A binder for this site on small ribosomal subunit protein eS4 faces a mixed chemical problem. The surface combines a tryptophan-bearing loop, a patch of aliphatic side chains and charges of both signs, so a partner must cover the greasy parts without burying a charge unpaired.

The target sequence: MSDHLKRITAPRSWNVGRKSHFWATKPAPGPHSLEGSVPLVMVLRDYLQVCDNAREARRVLADGKVQVDQHVVRDPKRSVGLMDVVSLPAAKSNFRCLLDHRGRLHFSEIKATEAKWKLLRVEGKTTVRGGKTQLNLHDGSNLLSEEAVATGDVLQVALPGRKIKKVLKFDKGSPALVTGGAHVGTIAPLKEALVTRSPRPNIVYFTEFETLKQYAFVVGVKKALVAEVAT

The starting binder, a nanobody: EVQLLESGGGLVQPGGSLRLSCAASGFDLFSPYMSWVRQAPGKGPEWVSGINTITERIYYADSVKGRFTISRDNSKNTLYLQMNSLRAEDTAVYYCAREQRRGNYFYIDYRGQGTLVTVSS

Computed backbone of the complex, before any changes:
Amino acid sequence: MSDHLKRITAPRSWNVGRKSHFWATKPAPGPHSLEGSVPLVMVLRDYLQVCDNAREARRVLADGKVQVDQHVVRDPKRSVGLMDVVSLPAAKSNFRCLLDHRGRLHFSEIKATEAKWKLLRVEGKTTVRGGKTQLNLHDGSNLLSEEAVATGDVLQVALPGRKIKKVLKFDKGSPALVTGGAHVGTIAPLKEALVTRSPRPNIVYFTEFETLKQYAFVVGVKKALVAEVAT
Amino acid sequence: EVQLLESGGGLVQPGGSLRLSCAASGFDLFSPYMSWVRQAPGKGPEWVSGINTITERIYYADSVKGRFTISRDNSKNTLYLQMNSLRAEDTAVYYCAREQRRGNYFYIDYRGQGTLVTVSS
Repeated sequence: MSDHLKRITAPRSWNVGRKSHFWATKPAPGPHSLEGSVPLVMVLRDYLQVCDNAREARRVLADGKVQVDQHVVRDPKRSVGLMDVVSLPAAKSNFRCLLDHRGRLHFSEIKATEAKWKLLRVEGKTTVRGGKTQLNLHDGSNLLSEEAVATGDVLQVALPGRKIKKVLKFDKGSPALVTGGAHVGTIAPLKEALVTRSPRPNIVYFTEFETLKQYAFVVGVKKALVAEVAT
Repeated sequence: EVQLLESGGGLVQPGGSLRLSCAASGFDLFSPYMSWVRQAPGKGPEWVSGINTITERIYYADSVKGRFTISRDNSKNTLYLQMNSLRAEDTAVYYCAREQRRGNYFYIDYRGQGTLVTVSS
């Protein structure tokens, strides 16, 4: 067979009455968090919709059928937020948590190769014992680093070990995901940053808009490593 | 090439049995929701059976309940449909399908080429 990938898709007329298969009323999706995380039980029930209720989701978790960042997670209260990778190995399915254009969490299906890394924005740095630098990351985790990394740079790390594969610099031309404000969910190249030494907030400029620097999440060097969520 | 490949169809007498298999070539085609759908000559497609591969819940159309059994072998990446007590009205092309869920509705986004089942004396 040739290398061409063929896809056989069902016609629209194949709406085969599937909805009667769920004779119980499905809950509405839970509220989306604009603040960046939801419990894993909610991800299974409300976002991925692989479970009908919380009891079923807790059983799936207790059985070890769900991974976050390539670790099995059994805790239904585990927070899941931007850039986290949720995997369902039994279904060979992987998802990256991104933001849609209304600022809601969206779980985009990704390839197995993409599930082996995640992006982590450096929010701060702490000098720890022994003179090493601890990087404080957007997901609340920390890494020790020997590399020259600035606040606002993004790390591409391998999962699950979190070894740094690449540093994505906060530079002119870098593609960035907007994580808040009126243009949330947009991926566009950075044009300029206004940095102040006063209490005024730092501003970044894109071609057609500006936003706070805290809302600019670098997602590549020249080419974005993640896809913008469609509307 | 990534696809779903059905096999096990054939000619069988009424009251007989067949076992259909669906192999995925390419691991990206499986999803939490997998199903069998059939299309009889001159008719629209009919959903037959489905499985949630995460919760392991199994569903059947009323027309096949008690006669057909869906199962999965995750180690072999294979979906099965055991069909017993076959009737002439079960004659159809049977498709293995991947489903996507949108709210209360499911739709098929991939299916295989199908395997023909003919039930006749």

Residues are numbered sequentially along each chain, not by an antibody scheme. Every structure and binding change here is computed, and none is confirmed by measurement. Each trial mutates the best design so far, called the parent.

Problem: Is binding lost with I54Y/E99M?

Solution: Yes, predicted binding declines sharply. In the parent, I54 in CDR2 nestles against target V60, L88 and A91, while its backbone hydrogen-bonds to target K65. E99 in CDR3 has no steady partner. The variant cannot be placed reliably on the target. Tyrosine may be too bulky for that aliphatic patch, though E99M could share the blame.

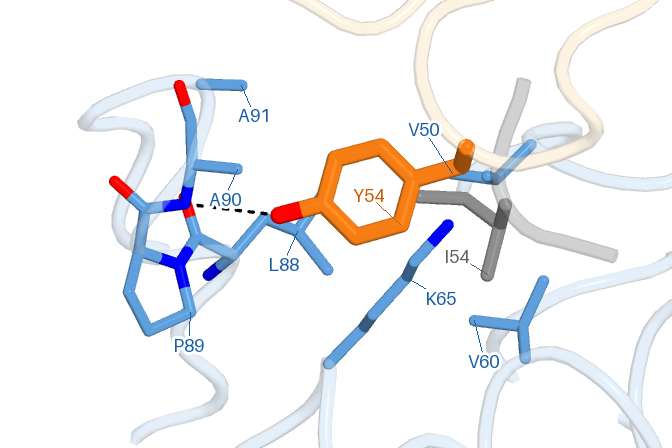
I54Y near target V60, K65, L88 and A91, with the old side chain gray, the new one orange and target residues blue. Dashes in these pictures mark polar contacts in a single prediction; the text counts only contacts that most of the models share.

Problem: Can the T55W/E56W variant out-bind the parent?

Solution: No, it is predicted to fall far short. In the parent's CDR2, T55 rests against target E56, and the binder's own E56 forms a salt bridge with target K65. Two tryptophans remove that charge pair and probably crowd the loop, and no convincing complex emerges.

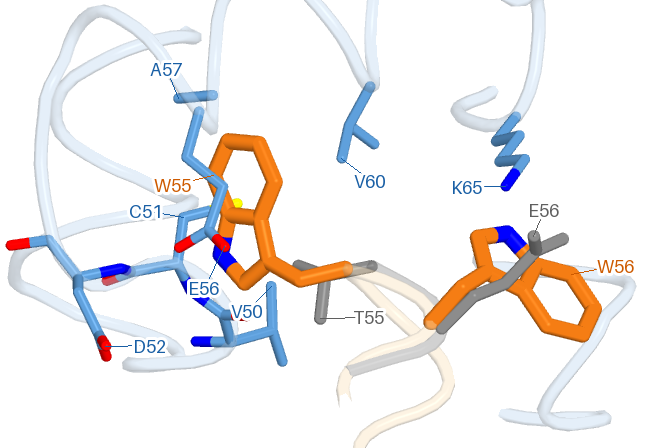
T55W/E56W laid onto the parent's pose, near target D52, E56 and K65.

Problem: Will the target be bound less tightly after P32N/Y33A?

Solution: Yes, far less tightly in the prediction. In CDR1, P32 lies against target V50 and A91, and Y33 hydrogen-bonds to the backbone of target Q49. The variant's placement is uncertain, but putting a polar amide beside nonpolar residues and deleting the tyrosine ring are both plausible costs.

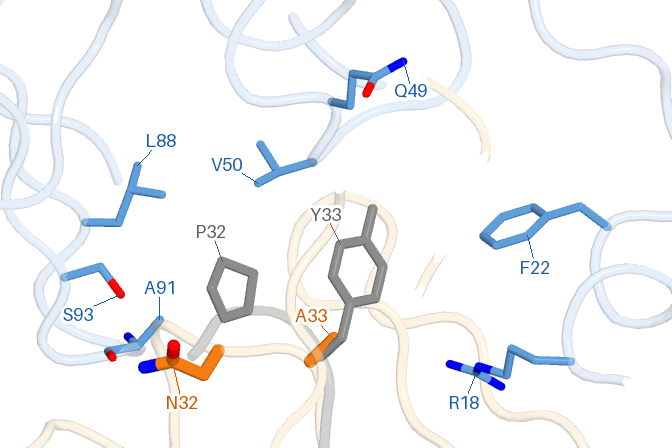
P32N/Y33A laid onto the parent's pose, near target Q49, V50 and A91.

Problem: Is the F30S/N104R variant worse at binding than the parent?

Solution: Yes, it is predicted to be much worse. F30 in CDR1 only grazes target A91, K92 and S93, while N104 in CDR3 leans on target K26. Arginine might be repelled by that lysine, or the phenylalanine might support its own loop. Without a dependable model of the bound variant, both remain guesses.

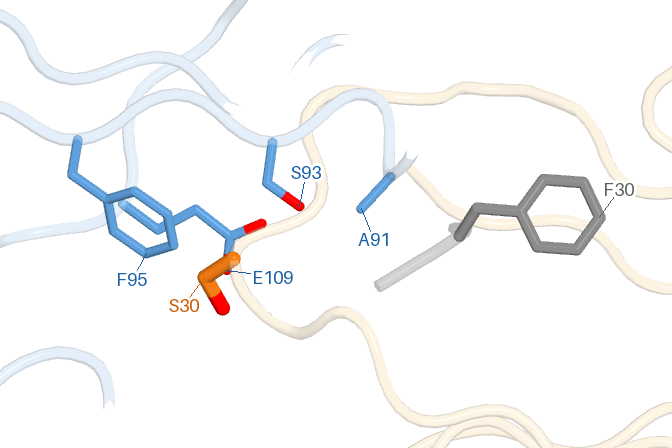
F30S laid onto the parent's pose, near target A91, S93 and F95.

Problem: Say we put R101L/Y110T into the binder. Gain, loss, or no real change in binding?

Solution: A predicted loss. R101 in CDR3 lies along target Q49, hydrogen-bonds to its backbone and forms a salt bridge with target D52. Binder Y110 has no steady contact. The variant finds no clear binding position, and since a leucine side chain can make neither polar interaction, R101L is the likelier cause.

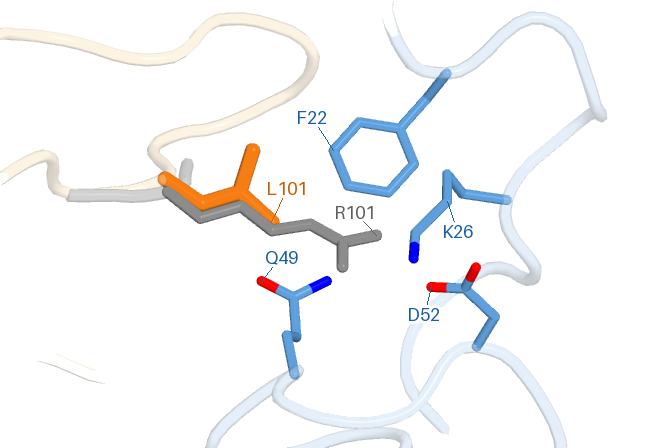
R101L laid onto the parent's pose, near target Q49 and D52.

Problem: Does Y59F/Q100R reduce the binder's affinity for the target?

Solution: No, it raises the predicted affinity, and this variant replaces the starting design as parent. Q100 in CDR3 hardly reaches target E109, whereas the longer, positive arginine forms a salt bridge with it. In CDR2, Y59 brushes target D52, and F59 has no steady partner. The binder also shifts, bringing framework W47 against target I8. The new charge pair is an appealing explanation, but it is not tested alone.

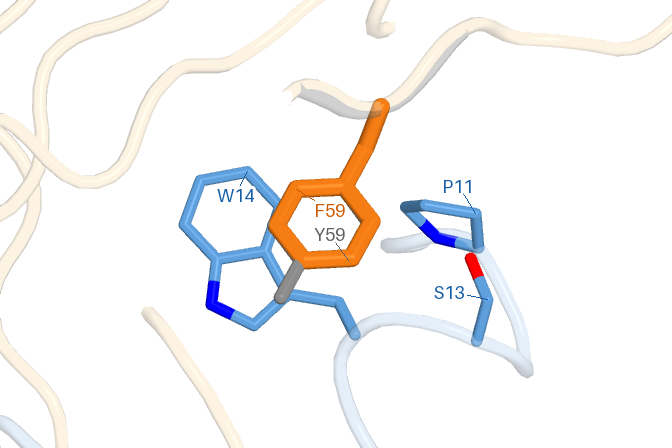
Y59F with the old binder laid onto the new pose, near target P11, S13 and W14.

Problem: Is binding lost with F30I/I54V?

Solution: No, predicted binding is preserved, and the parent stays. I30 turns a glancing CDR1 contact into packing against target A91. V54 gives up A91 but keeps target V60, L88 and the backbone bond to K65. As the pose adjusts, binder T53 meets target A91, W47 moves from target I8 to R18, and binder E99 pairs with that arginine. The exchanges apparently balance.

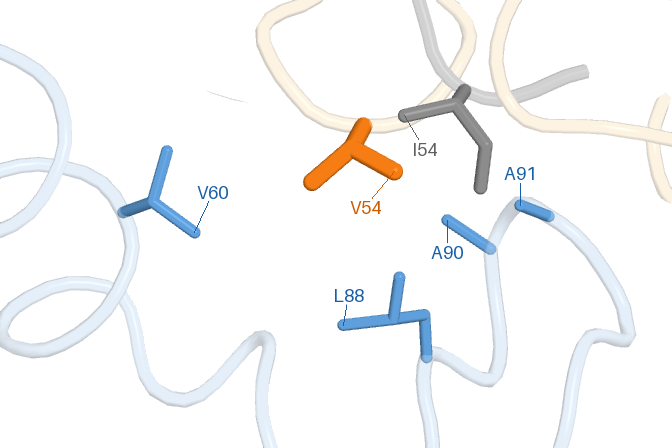
I54V beside target V60, L88, A90 and A91.

Problem: Can the S31G/R57K variant out-bind the parent?

Solution: Yes, it is predicted to, and both mutations carry forward. Local contacts do not explain why. G31 in CDR1 skims target A91 and S93 as serine does, and K57 in CDR2 keeps arginine's salt bridges to target D52 and E56. The benefit may come from a shifted pose, in which binder F59 meets target H21, W47 trades target I8 for R18, and binder E99 pairs with R18. However, those R18 contacts also appear with F30I/I54V, without a gain.

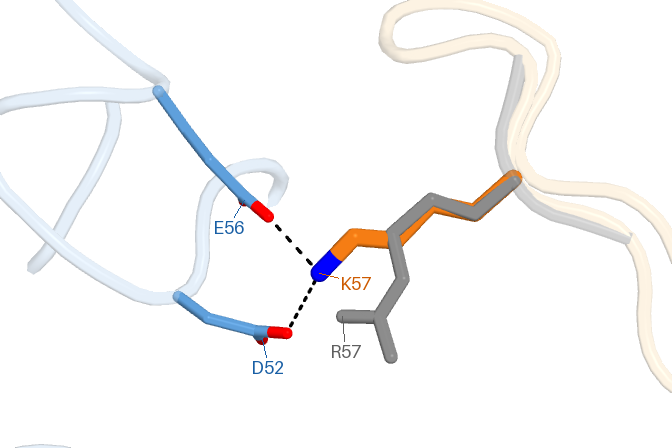
R57K with the old binder laid onto the new pose, beside target D52 and E56.

Problem: Will the target be bound less tightly after F59Y/R101K?

Solution: Yes, less tightly by the computation, so neither is kept. Binder F59 sits against target H21 and F22, while tyrosine finds no steady contact. K101 only brushes target Q49 and D52, losing arginine's salt bridge to D52. The binder shifts, and its V37 and I108 leave target W14. Together with the R101L trial, this suggests that position 101 needs arginine's reach and branched tip as well as its charge.

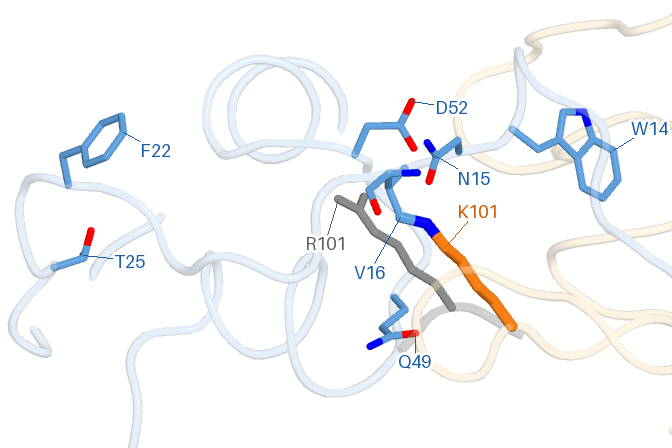
R101K with target Q49, D52, F22 and W14.

Problem: Is the T53L/I54V variant worse at binding than the parent?

Solution: No, it is predicted to be better, and becomes the parent. T53 in CDR2 scarcely meets target A90 and A91, whereas leucine settles against A91. V54 again releases that alanine while keeping its other partners, and a shift brings binder D28 against target K111. Since I54V is also part of an earlier tie, leucine may supply the gain by covering what valine vacates, although the two trials have different parents.

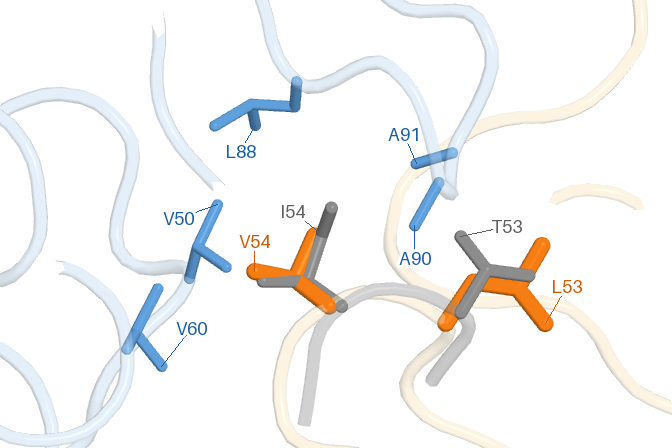
T53L/I54V beside target V60, L88, A90 and A91.

Problem: Say we introduce P32V/F59Y. Gain, loss, or no real change in binding?

Solution: No real change is predicted, and the parent stays. V32 keeps target V50 but loses A91, while Y59 leaves target H21 and F22 for S2. Binder D28 moves from target K111 to K92, and binder Y33 and F106 lose packing with target V50 and R18, respectively. Tyrosine thus seems tolerable at 59, which points toward R101K as the cause of the earlier F59Y/R101K loss.

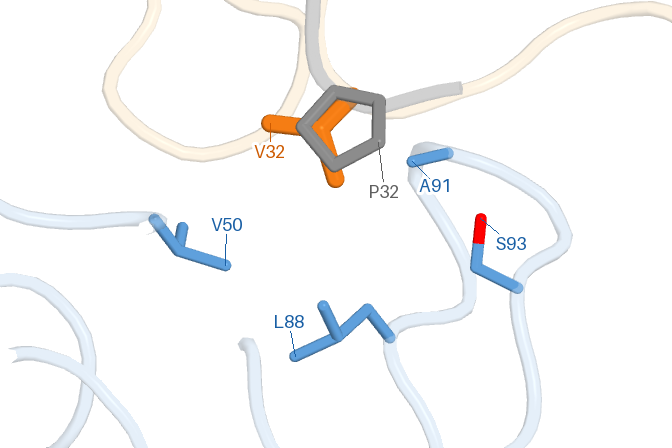
P32V beside target V50, L88 and A91.

Problem: Does T55G/Y110K reduce the binder's affinity for the target?

Solution: Yes, it greatly reduces the expected affinity, and the variant is dropped. Glycine removes the CDR2 side chain that rests on target E56 and may loosen the loop. Y110 in CDR3 lightly touches target R7, T9 and A10, so lysine could bring like charges together. No trustworthy bound structure is available to separate these possibilities.

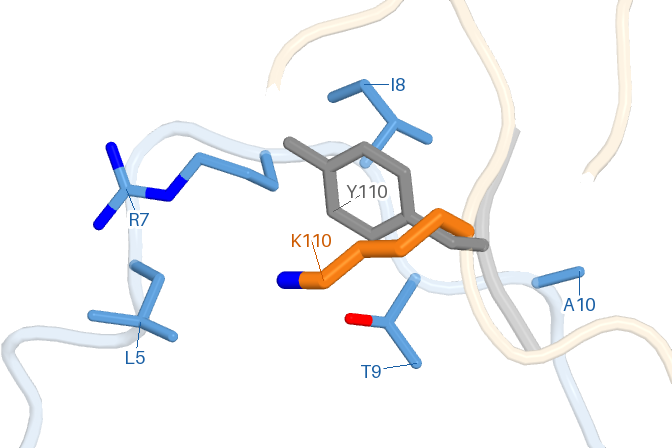
Y110K laid onto the parent's pose, near target R7, T9 and A10.

Problem: Is binding lost with L29F/P32V?

Solution: No, modelled binding is about the same, so the parent is retained. Neither leucine nor phenylalanine at CDR1 position 29 has a steady target contact, and V32 again holds target V50 without A91. Binder Y33 slips off target F22 and V50, and W47 off target V16, suggesting some slack in that packing.

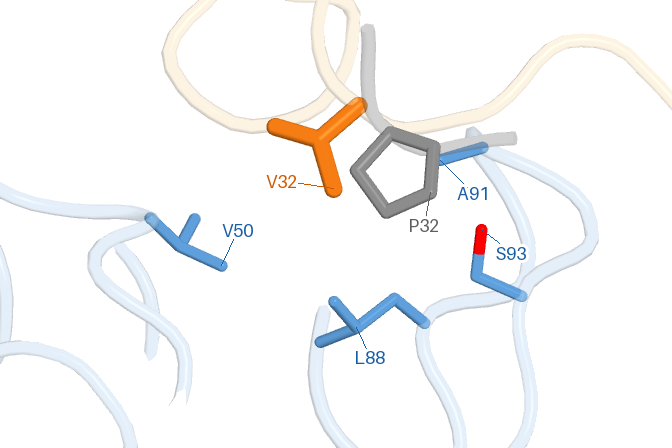
P32V near target V50, A91 and S93.

Problem: Can the G50Y/L53I variant out-bind the parent?

Solution: No, its predicted binding falls short. I53 lies against target A90 as well as leucine's partner A91. Also in CDR2, G50 grazes target R18, but tyrosine gains no steady contact. The binder shifts, pulling its Y33 and F59 off target F22 and its W47 off target V16. A large ring in place of glycine may disturb these neighbours, though L53I cannot be cleared.

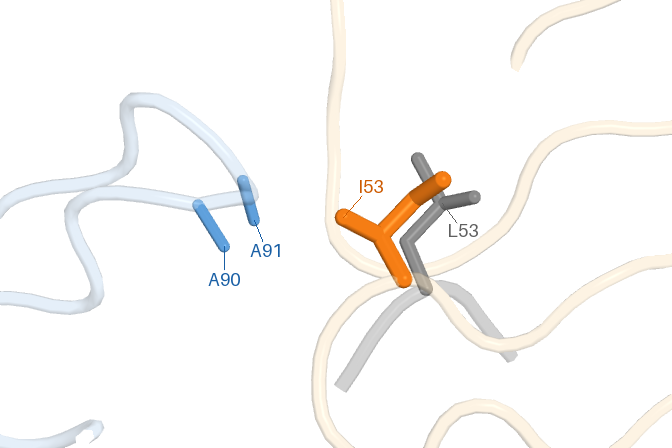
L53I beside target A90 and A91.

The best design overall carries S31G/T53L/I54V/R57K/Y59F/Q100R. It is predicted to bind far better than the start, with moderate confidence in the modelled interface.

Its sequence: EVQLLESGGGLVQPGGSLRLSCAASGFDLFGPYMSWVRQAPGKGPEWVSGINLVTEKIFYADSVKGRFTISRDNSKNTLYLQMNSLRAEDTAVYYCARERRRGNYFYIDYRGQGTLVTVSS

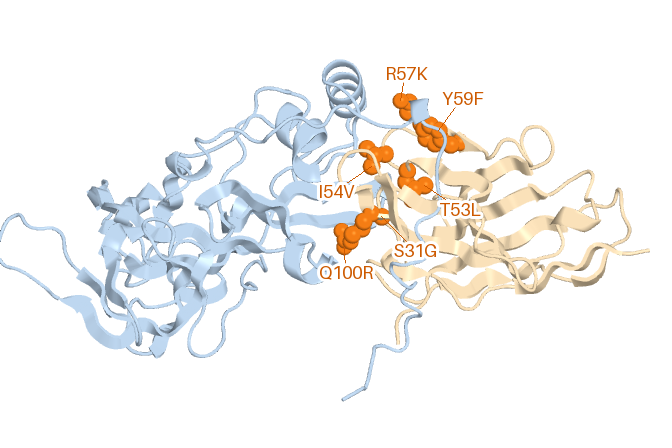
The final complex, with the target pale blue, the binder pale orange and side chains that differ from the start as orange spheres.

So what does this target want? The predictions favor aliphatic side chains over the patch formed by target V50, V60, L88 and A91: proline or valine at binder position 32, leucine at 53, and valine or isoleucine at 54. Target W14 is covered by binder V37, P45, Y95, I108 and R111, and target F22 by the rings of binder Y33, F59 and F106.

Around this packing, they favor matched charges. Binder K57 pairs with target D52 and E56, binder R101 with D52, binder R98 and R100 with E109, binder E56 with K65, and binder E99 with R18.

Because mutations come in pairs, the cautions are inferences. The predictions argue against large aromatics at binder positions 50 and 54 through 56, against stripping 30, 33 or 55 down to tiny side chains, against new positive charges at 104 or 110, and against replacing R101, even with lysine.